Designing a minibinder for the endoribonuclease YbeY

A binder for this site on YbeY, an endoribonuclease from Desulfovibrionaceae, faces a mixed surface, with aromatic and aliphatic side chains lying among histidines, amides and charged groups. The chemical problem is to cover the greasy parts without stripping polar groups of water and leaving them unpaired. Nothing here has been assayed: all structures and effects on binding are computed predictions.

The target sequence, possibly a single domain: MTCDISIVNETRLDPRFPFSRHELGDLMNILLDSLGLEGCSLVIKLVADQEIARLNKEFMGCVGPTNVLSFPVADEPELGVRQEGEGPVFLGELALSVDAVGREASLYGQPPVLHLARLLAHGTLHLAGYDHGDSMYDMTDAAVDRVQLEYAVVE

The starting 68-residue minibinder: GPPQILNPHLLEDIVYFVEKDEDPEELLRRFLALYNVTAEDLAEQLSEDQYQKIAAAVEKVKAEQAAQ

Here is the predicted structure of the unmutated complex.
Amino acid sequence: MTCDISIVNETRLDPRFPFSRHELGDLMNILLDSLGLEGCSLVIKLVADQEIARLNKEFMGCVGPTNVLSFPVADEPELGVRQEGEGPVFLGELALSVDAVGREASLYGQPPVLHLARLLAHGTLHLAGYDHGDSMYDMTDAAVDRVQLEYAVVE
Amino acid sequence: GPPQILNPHLLEDIVYFVEKDEDPEELLRRFLALYNVTAEDLAEQLSEDQYQKIAAAVEKVKAEQAAQ
């Protein structure tokens, strides 16, 4: 584990969310390395649909639950090659609905781990100040492909 | 009733998956039912770039809903 990732349960973990804190940390290390953000840190708050719907309405003016919300500490964080002895750059917080991972993986016909990777990669890019277009999609796709290669074992 | 405003992350995801799906109209119908929005409401929330990526599917489902 080469990243400083803090995982906070804002709700009791649902047995349908099949990822341990260790597995989330391993996944995030792969994602951060693929995204060029290996010198960064973030908080991931695991919430249920009810809580993320409240946050979605309060902070975005949107209706219903969503999958992930990004709360960056800065619009353009200072990203770069880390010097020896420097601490990680804190990007901010993600709120991730544990209910949404399974629901949307089923909707889109995706393995749950790959859909989780997509949500985390996309949310992390927003924390890092990316908001935008084909570059963000390409970076997300590359990160998910990296996870697929690392987790692929059989057809 | 008032139009439902979807979170940008949901819009980004549906555009990505509909563009790649073998049956984009059916995926779109399932999404719209899941989030209780119409194809017209969705189209009004998409950016021009997003709309262009899935316009064929959106307009087909819009026409189907208008005929009901």

Every substitution is in the binder. Each design is built from and compared with the reference, meaning the best design so far, initially the starting sequence.

1. What does His9→Trp + Phe17→Val, both in helix 1, do to the ranking? The design ranks worse. Trp9 reaches target His122 and His132 and keeps His126, but gives up a hydrogen bond to the Val68 backbone. Val17 touches only target Tyr108, whereas phenylalanine also covers Gln110 and Arg118, and binder Tyr16 loses its hydrogen bond to that arginine. Lost aromatic coverage is a plausible cause, but the two effects cannot be separated.

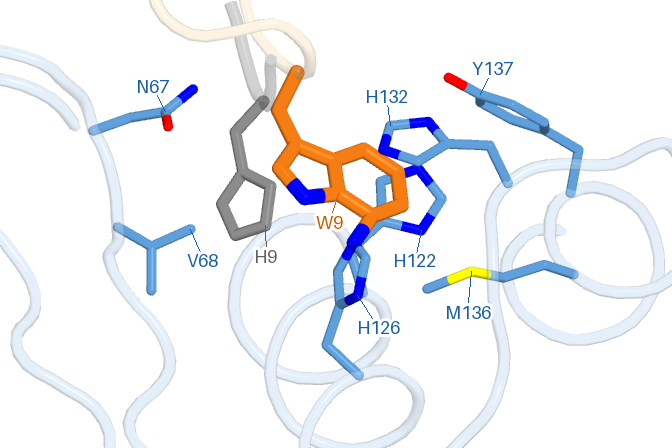
His9→Trp is shown near target Val68, His122, His126 and His132, with the old side chain gray, the new one orange and target residues blue. The close-ups each come from a single predicted structure, whose polar contacts are dashed; the text counts only contacts that most of the models share.

2. How does Asp13→Ala, in helix 1, fare? It scores below the reference. Alanine keeps the contact with target Tyr108 and removes a negative charge near Glu104, but cannot hydrogen-bond to Asn67. That bond appears to be worth more than relief from the repulsion.

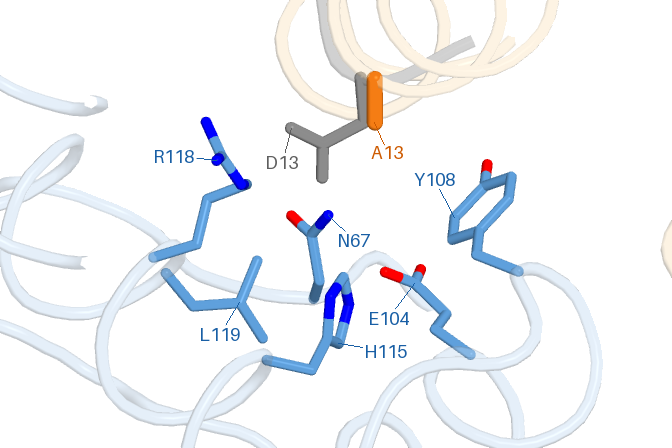
Asp13→Ala is shown with target Asn67, Glu104 and Tyr108.

3. What follows from Asn7→Asp, in the loop before helix 1? The ranking is about the same, and the reference stays. Aspartate trades a hydrogen bond to target Asn56 for one to Thr66, while binder Ile5 loses contact with target Cys62. The new bond may roughly offset the losses.

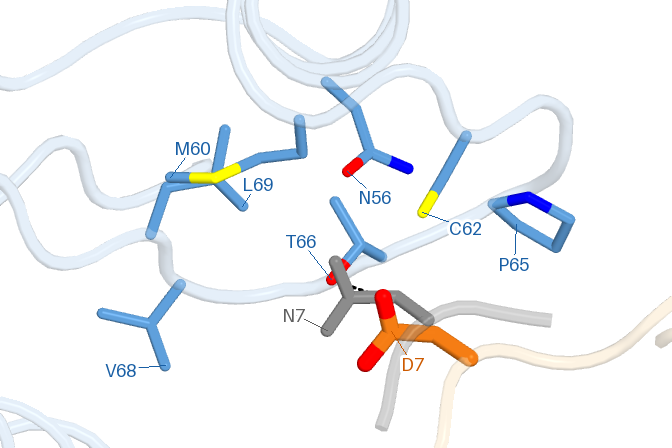
Asn7→Asp appears beside target Asn56, Cys62 and Thr66.

4. Where does Gln4→Val, in the same loop, leave the design? It scores about level and is not kept. Both side chains merely graze target Val63, so there seems little to gain or lose.

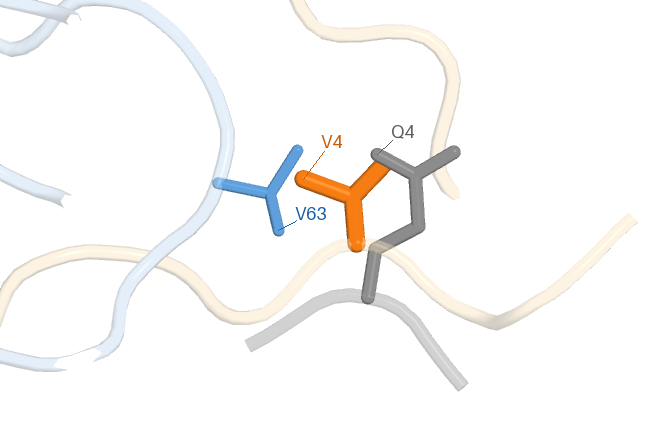
Gln4→Val is drawn with target Val63.

5. What happens with Tyr35→Leu in helix 2? The design ranks far worse. Tyrosine's hydroxyl hydrogen-bonds to target Glu104, which leucine cannot do, and the altered binder cannot be placed reliably on the target. The hydroxyl, the ring or both probably help anchor this helix.

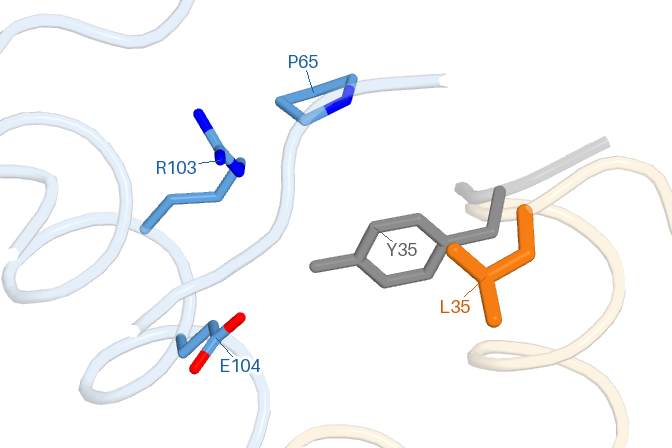
Tyr35→Leu is shown near target Pro65, Arg103 and Glu104.

6. How does Ile5→Val + Leu27→Tyr, in the opening loop and helix 2, compare? It scores far below the reference. Originally Ile5 rests on target Cys62 and pairs its backbone with Val63, while Leu27 meets target Leu107 and Tyr108. The new complex is too uncertain to interpret. Tyrosine might crowd that patch, but either substitution could be responsible.

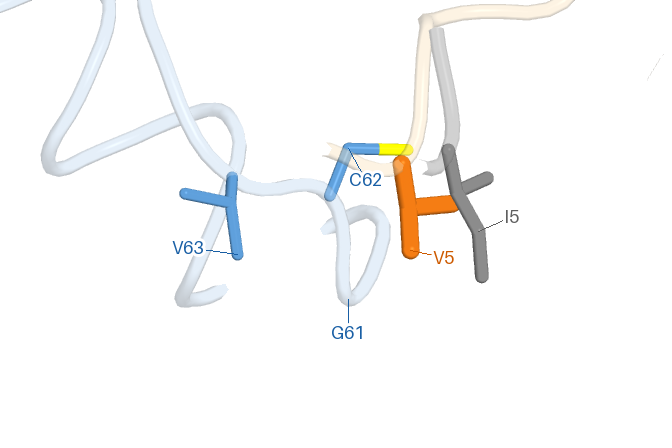
Ile5→Val appears with target Gly61, Cys62 and Val63.

7. What is the effect of Phe17→Trp in helix 1? This design ranks better and becomes the reference. Tryptophan lies against the same target residues, Tyr108, Gln110 and Arg118, although binder Asp13 loses its contact with that tyrosine. The larger ring presumably covers the same patch more fully.

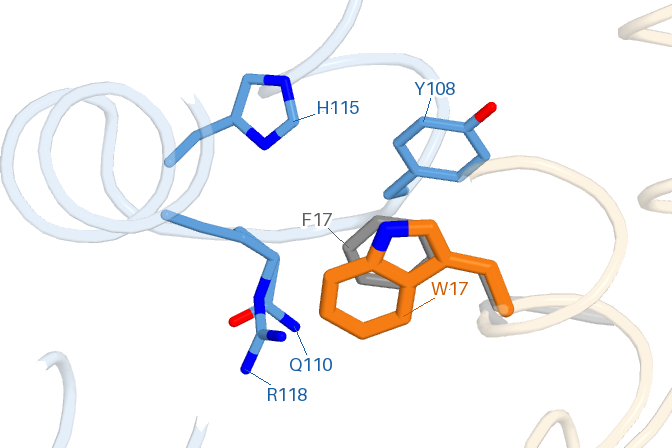
Phe17→Trp is drawn among target Tyr108, Gln110, His115 and Arg118.

8. With Trp17 in place, what does Gln4→Phe do in the opening loop? The ranking hardly moves, so glutamine stays. Phenylalanine settles against target Val63 and Gly64, where glutamine has no lasting partner. An added contact does not necessarily improve predicted binding.

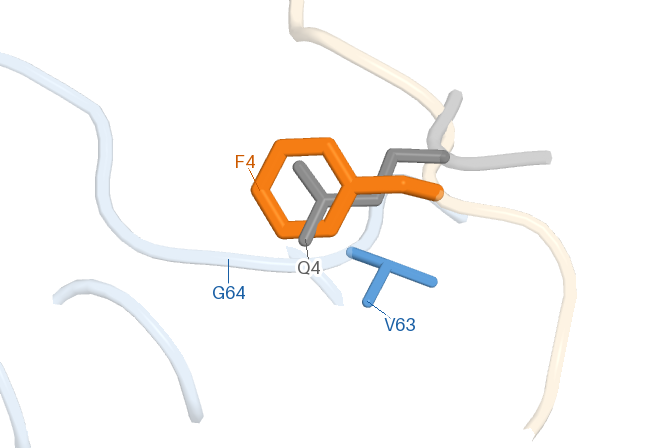
Gln4→Phe is shown beside target Val63 and Gly64.

9. What comes of Asn7→Tyr + Trp17→Val, in the loop and helix 1? The pair ranks far worse. It removes both the amide that hydrogen-bonds to target Asn56 and the ring covering Tyr108, Gln110 and Arg118, and no dependable binding arrangement emerges. Both designs containing Val17 fall behind, which casts suspicion on it, but neither isolates it.

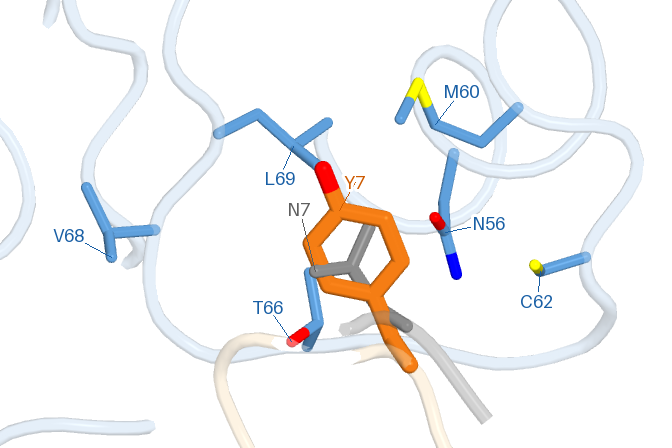
Asn7→Tyr appears near target Asn56, Cys62 and Thr66.

10. How does the loop substitution Ile5→Lys rank? It scores above the reference and is carried forward. Lysine keeps the contact with target Cys62, plausibly through its hydrocarbon stem. Two hydrogen bonds seen in the starting design return: one between this residue's backbone and that of target Val63, and one from binder His9 to target His126. The benefit may come from how the loop sits, since no salt bridge appears.

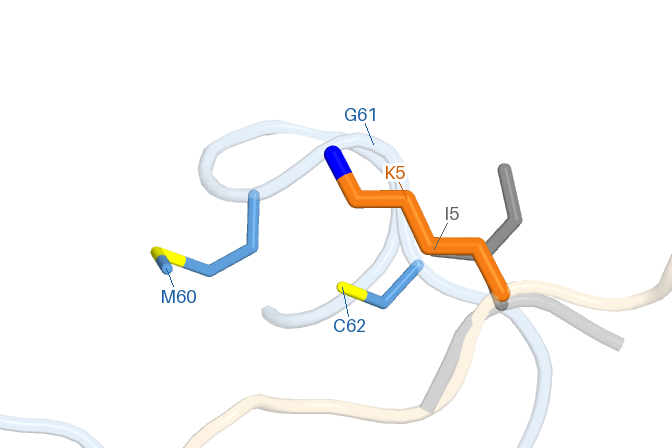
Ile5→Lys is drawn with target Met60, Gly61 and Cys62.

11. What does Leu34→Phe change in helix 2? The design ranks about equal, and leucine is retained. Either side chain leans on target Arg103. Elsewhere, binder His9 gains a hydrogen bond to target His132, while binder Glu12 loses bonds to target His122 and Tyr137, and binder Phe31 leaves target Leu107. These shifts may cancel out.

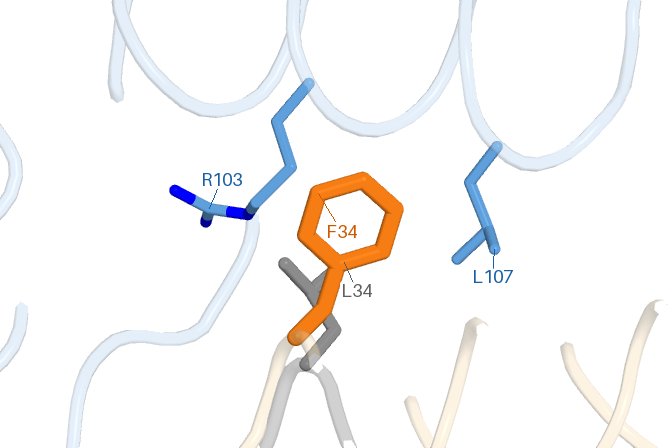
Leu34→Phe is shown with target Arg103 and Leu107.

12. How does Leu27→Val, also in helix 2, turn out? It ranks worse. Leucine spans target Leu107 and Tyr108, whereas the shorter valine reaches only Tyr108. Binder Asp13 also loses a hydrogen bond to target Tyr137. Reach seems to matter here as well as hydrophobicity.

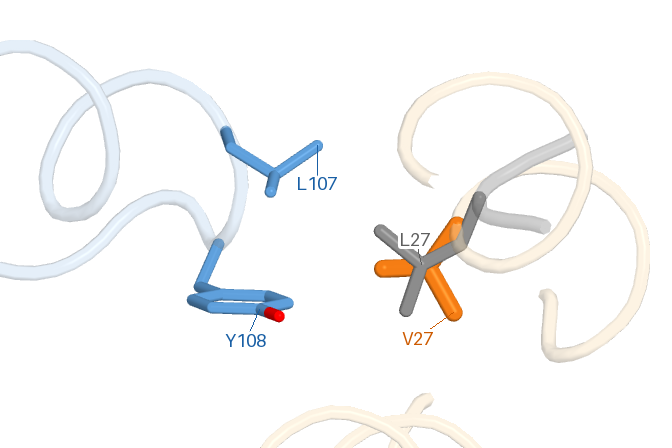
Leu27→Val appears beside target Leu107 and Tyr108.

13. Where does Asp13→Leu, in helix 1, place the design? It scores far below the reference. Leucine touches target Arg118 and avoids the like charge of Glu104, but forfeits hydrogen bonds to Asn67 and Tyr137. Together with the alanine result, this suggests that these target groups need a polar partner.

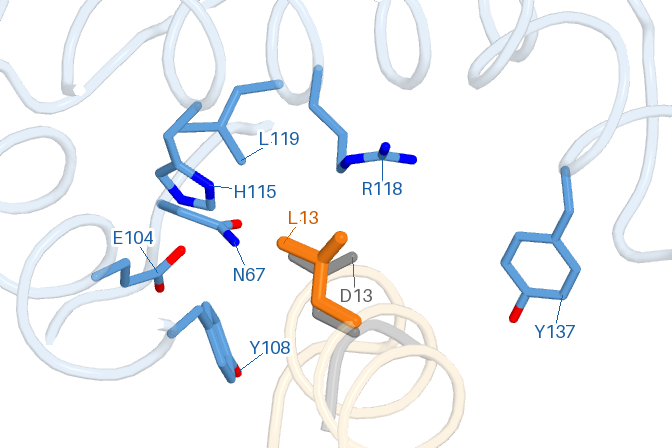
Asp13→Leu is drawn among target Asn67, Glu104, Arg118 and Tyr137.

14. What about Leu11→Gln + Asp21→Ser, in helix 1 and the following loop? The design ranks better and takes over as the reference. Neither position touches the target steadily, before or after. Binder His9, Leu10 and Tyr35 gain contacts with target His122, Asn67 and Arg103, respectively, while binder Gln4 and Glu12 lose some. The contacts do not clearly explain the gain, and neither substitution can be credited alone.

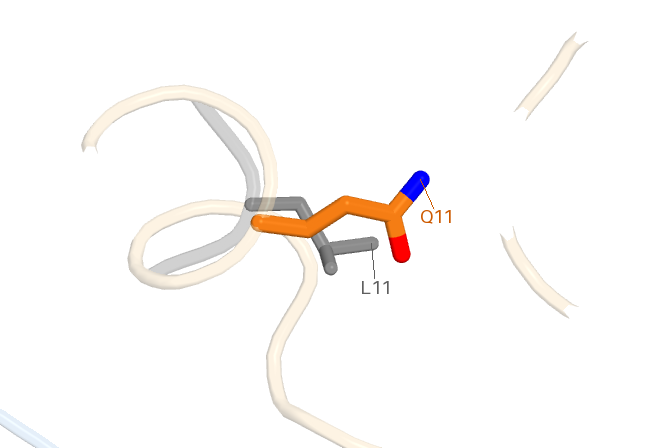
Leu11→Gln is shown with no target residue near enough to draw.

15. In this new background, how does Trp17→Phe fare? The reversal scores below the reference, so tryptophan stays. Phenylalanine keeps target Tyr108, Gln110 and Arg118 and adds His115. Other contacts appear too, but binder Asp13 loses its hydrogen bond to target Tyr137. As in design 7, the larger ring seems to fit better, even though the smaller one now has more neighbours.

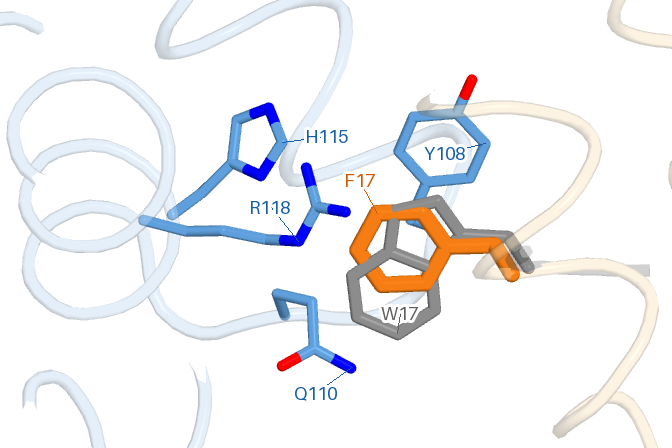
Trp17→Phe appears with target Tyr108, Gln110, His115 and Arg118.

16. What results from His9→Ser in helix 1? The ranking is essentially unchanged, and the reference stands. Histidine rests against target His122, while serine only brushes Asn67, His122 and Tyr137. Binder Gln4 gains target Val63 as binder Leu10 loses target Asn67. The histidine ring appears dispensable in this background.

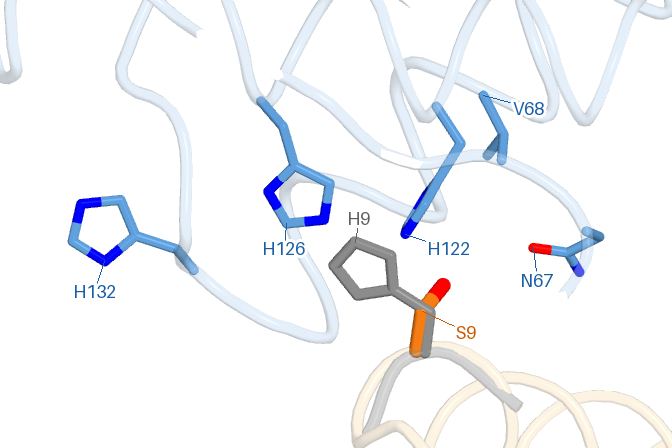
His9→Ser is drawn near target Asn67, His122, His126 and His132.

The best overall is design 14, which carries Ile5→Lys + Leu11→Gln + Phe17→Trp + Asp21→Ser. It ranks far better than the start, and its interface is predicted with confidence.

Its sequence: GPPQKLNPHLQEDIVYWVEKSEDPEELLRRFLALYNVTAEDLAEQLSEDQYQKIAAAVEKVKAEQAAQ

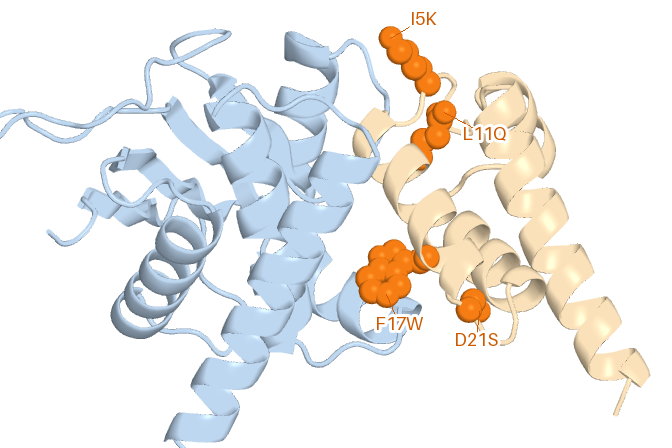
The final complex is shown with the target pale blue, the binder pale orange and side chains that differ from the start as orange spheres.

For this target, the predictions favor hydrophobic coverage combined with specific hydrogen bonds. On helix 1, they favor tryptophan at position 17, over target Tyr108, Gln110 and Arg118, and aspartate at 13, bonded to target Asn67 and Tyr137 despite nearby Glu104. On helix 2, they favor leucine at 27, spanning target Leu107 and Tyr108, and tyrosine at 35, bonded to target Arg103 and Glu104. Binder Tyr16 also bonds to target Arg118 and Asp141, though its importance is untested.

Lysine is preferred to isoleucine at binder position 5, and Gln11 with Ser21 is favored as a pair. Positions 4, 7, 9 and 34 tolerate the single substitutions tried, without benefit. The predictions argue against a nonpolar residue at 13, a smaller side chain at 17 or 27, and leucine in place of Tyr35.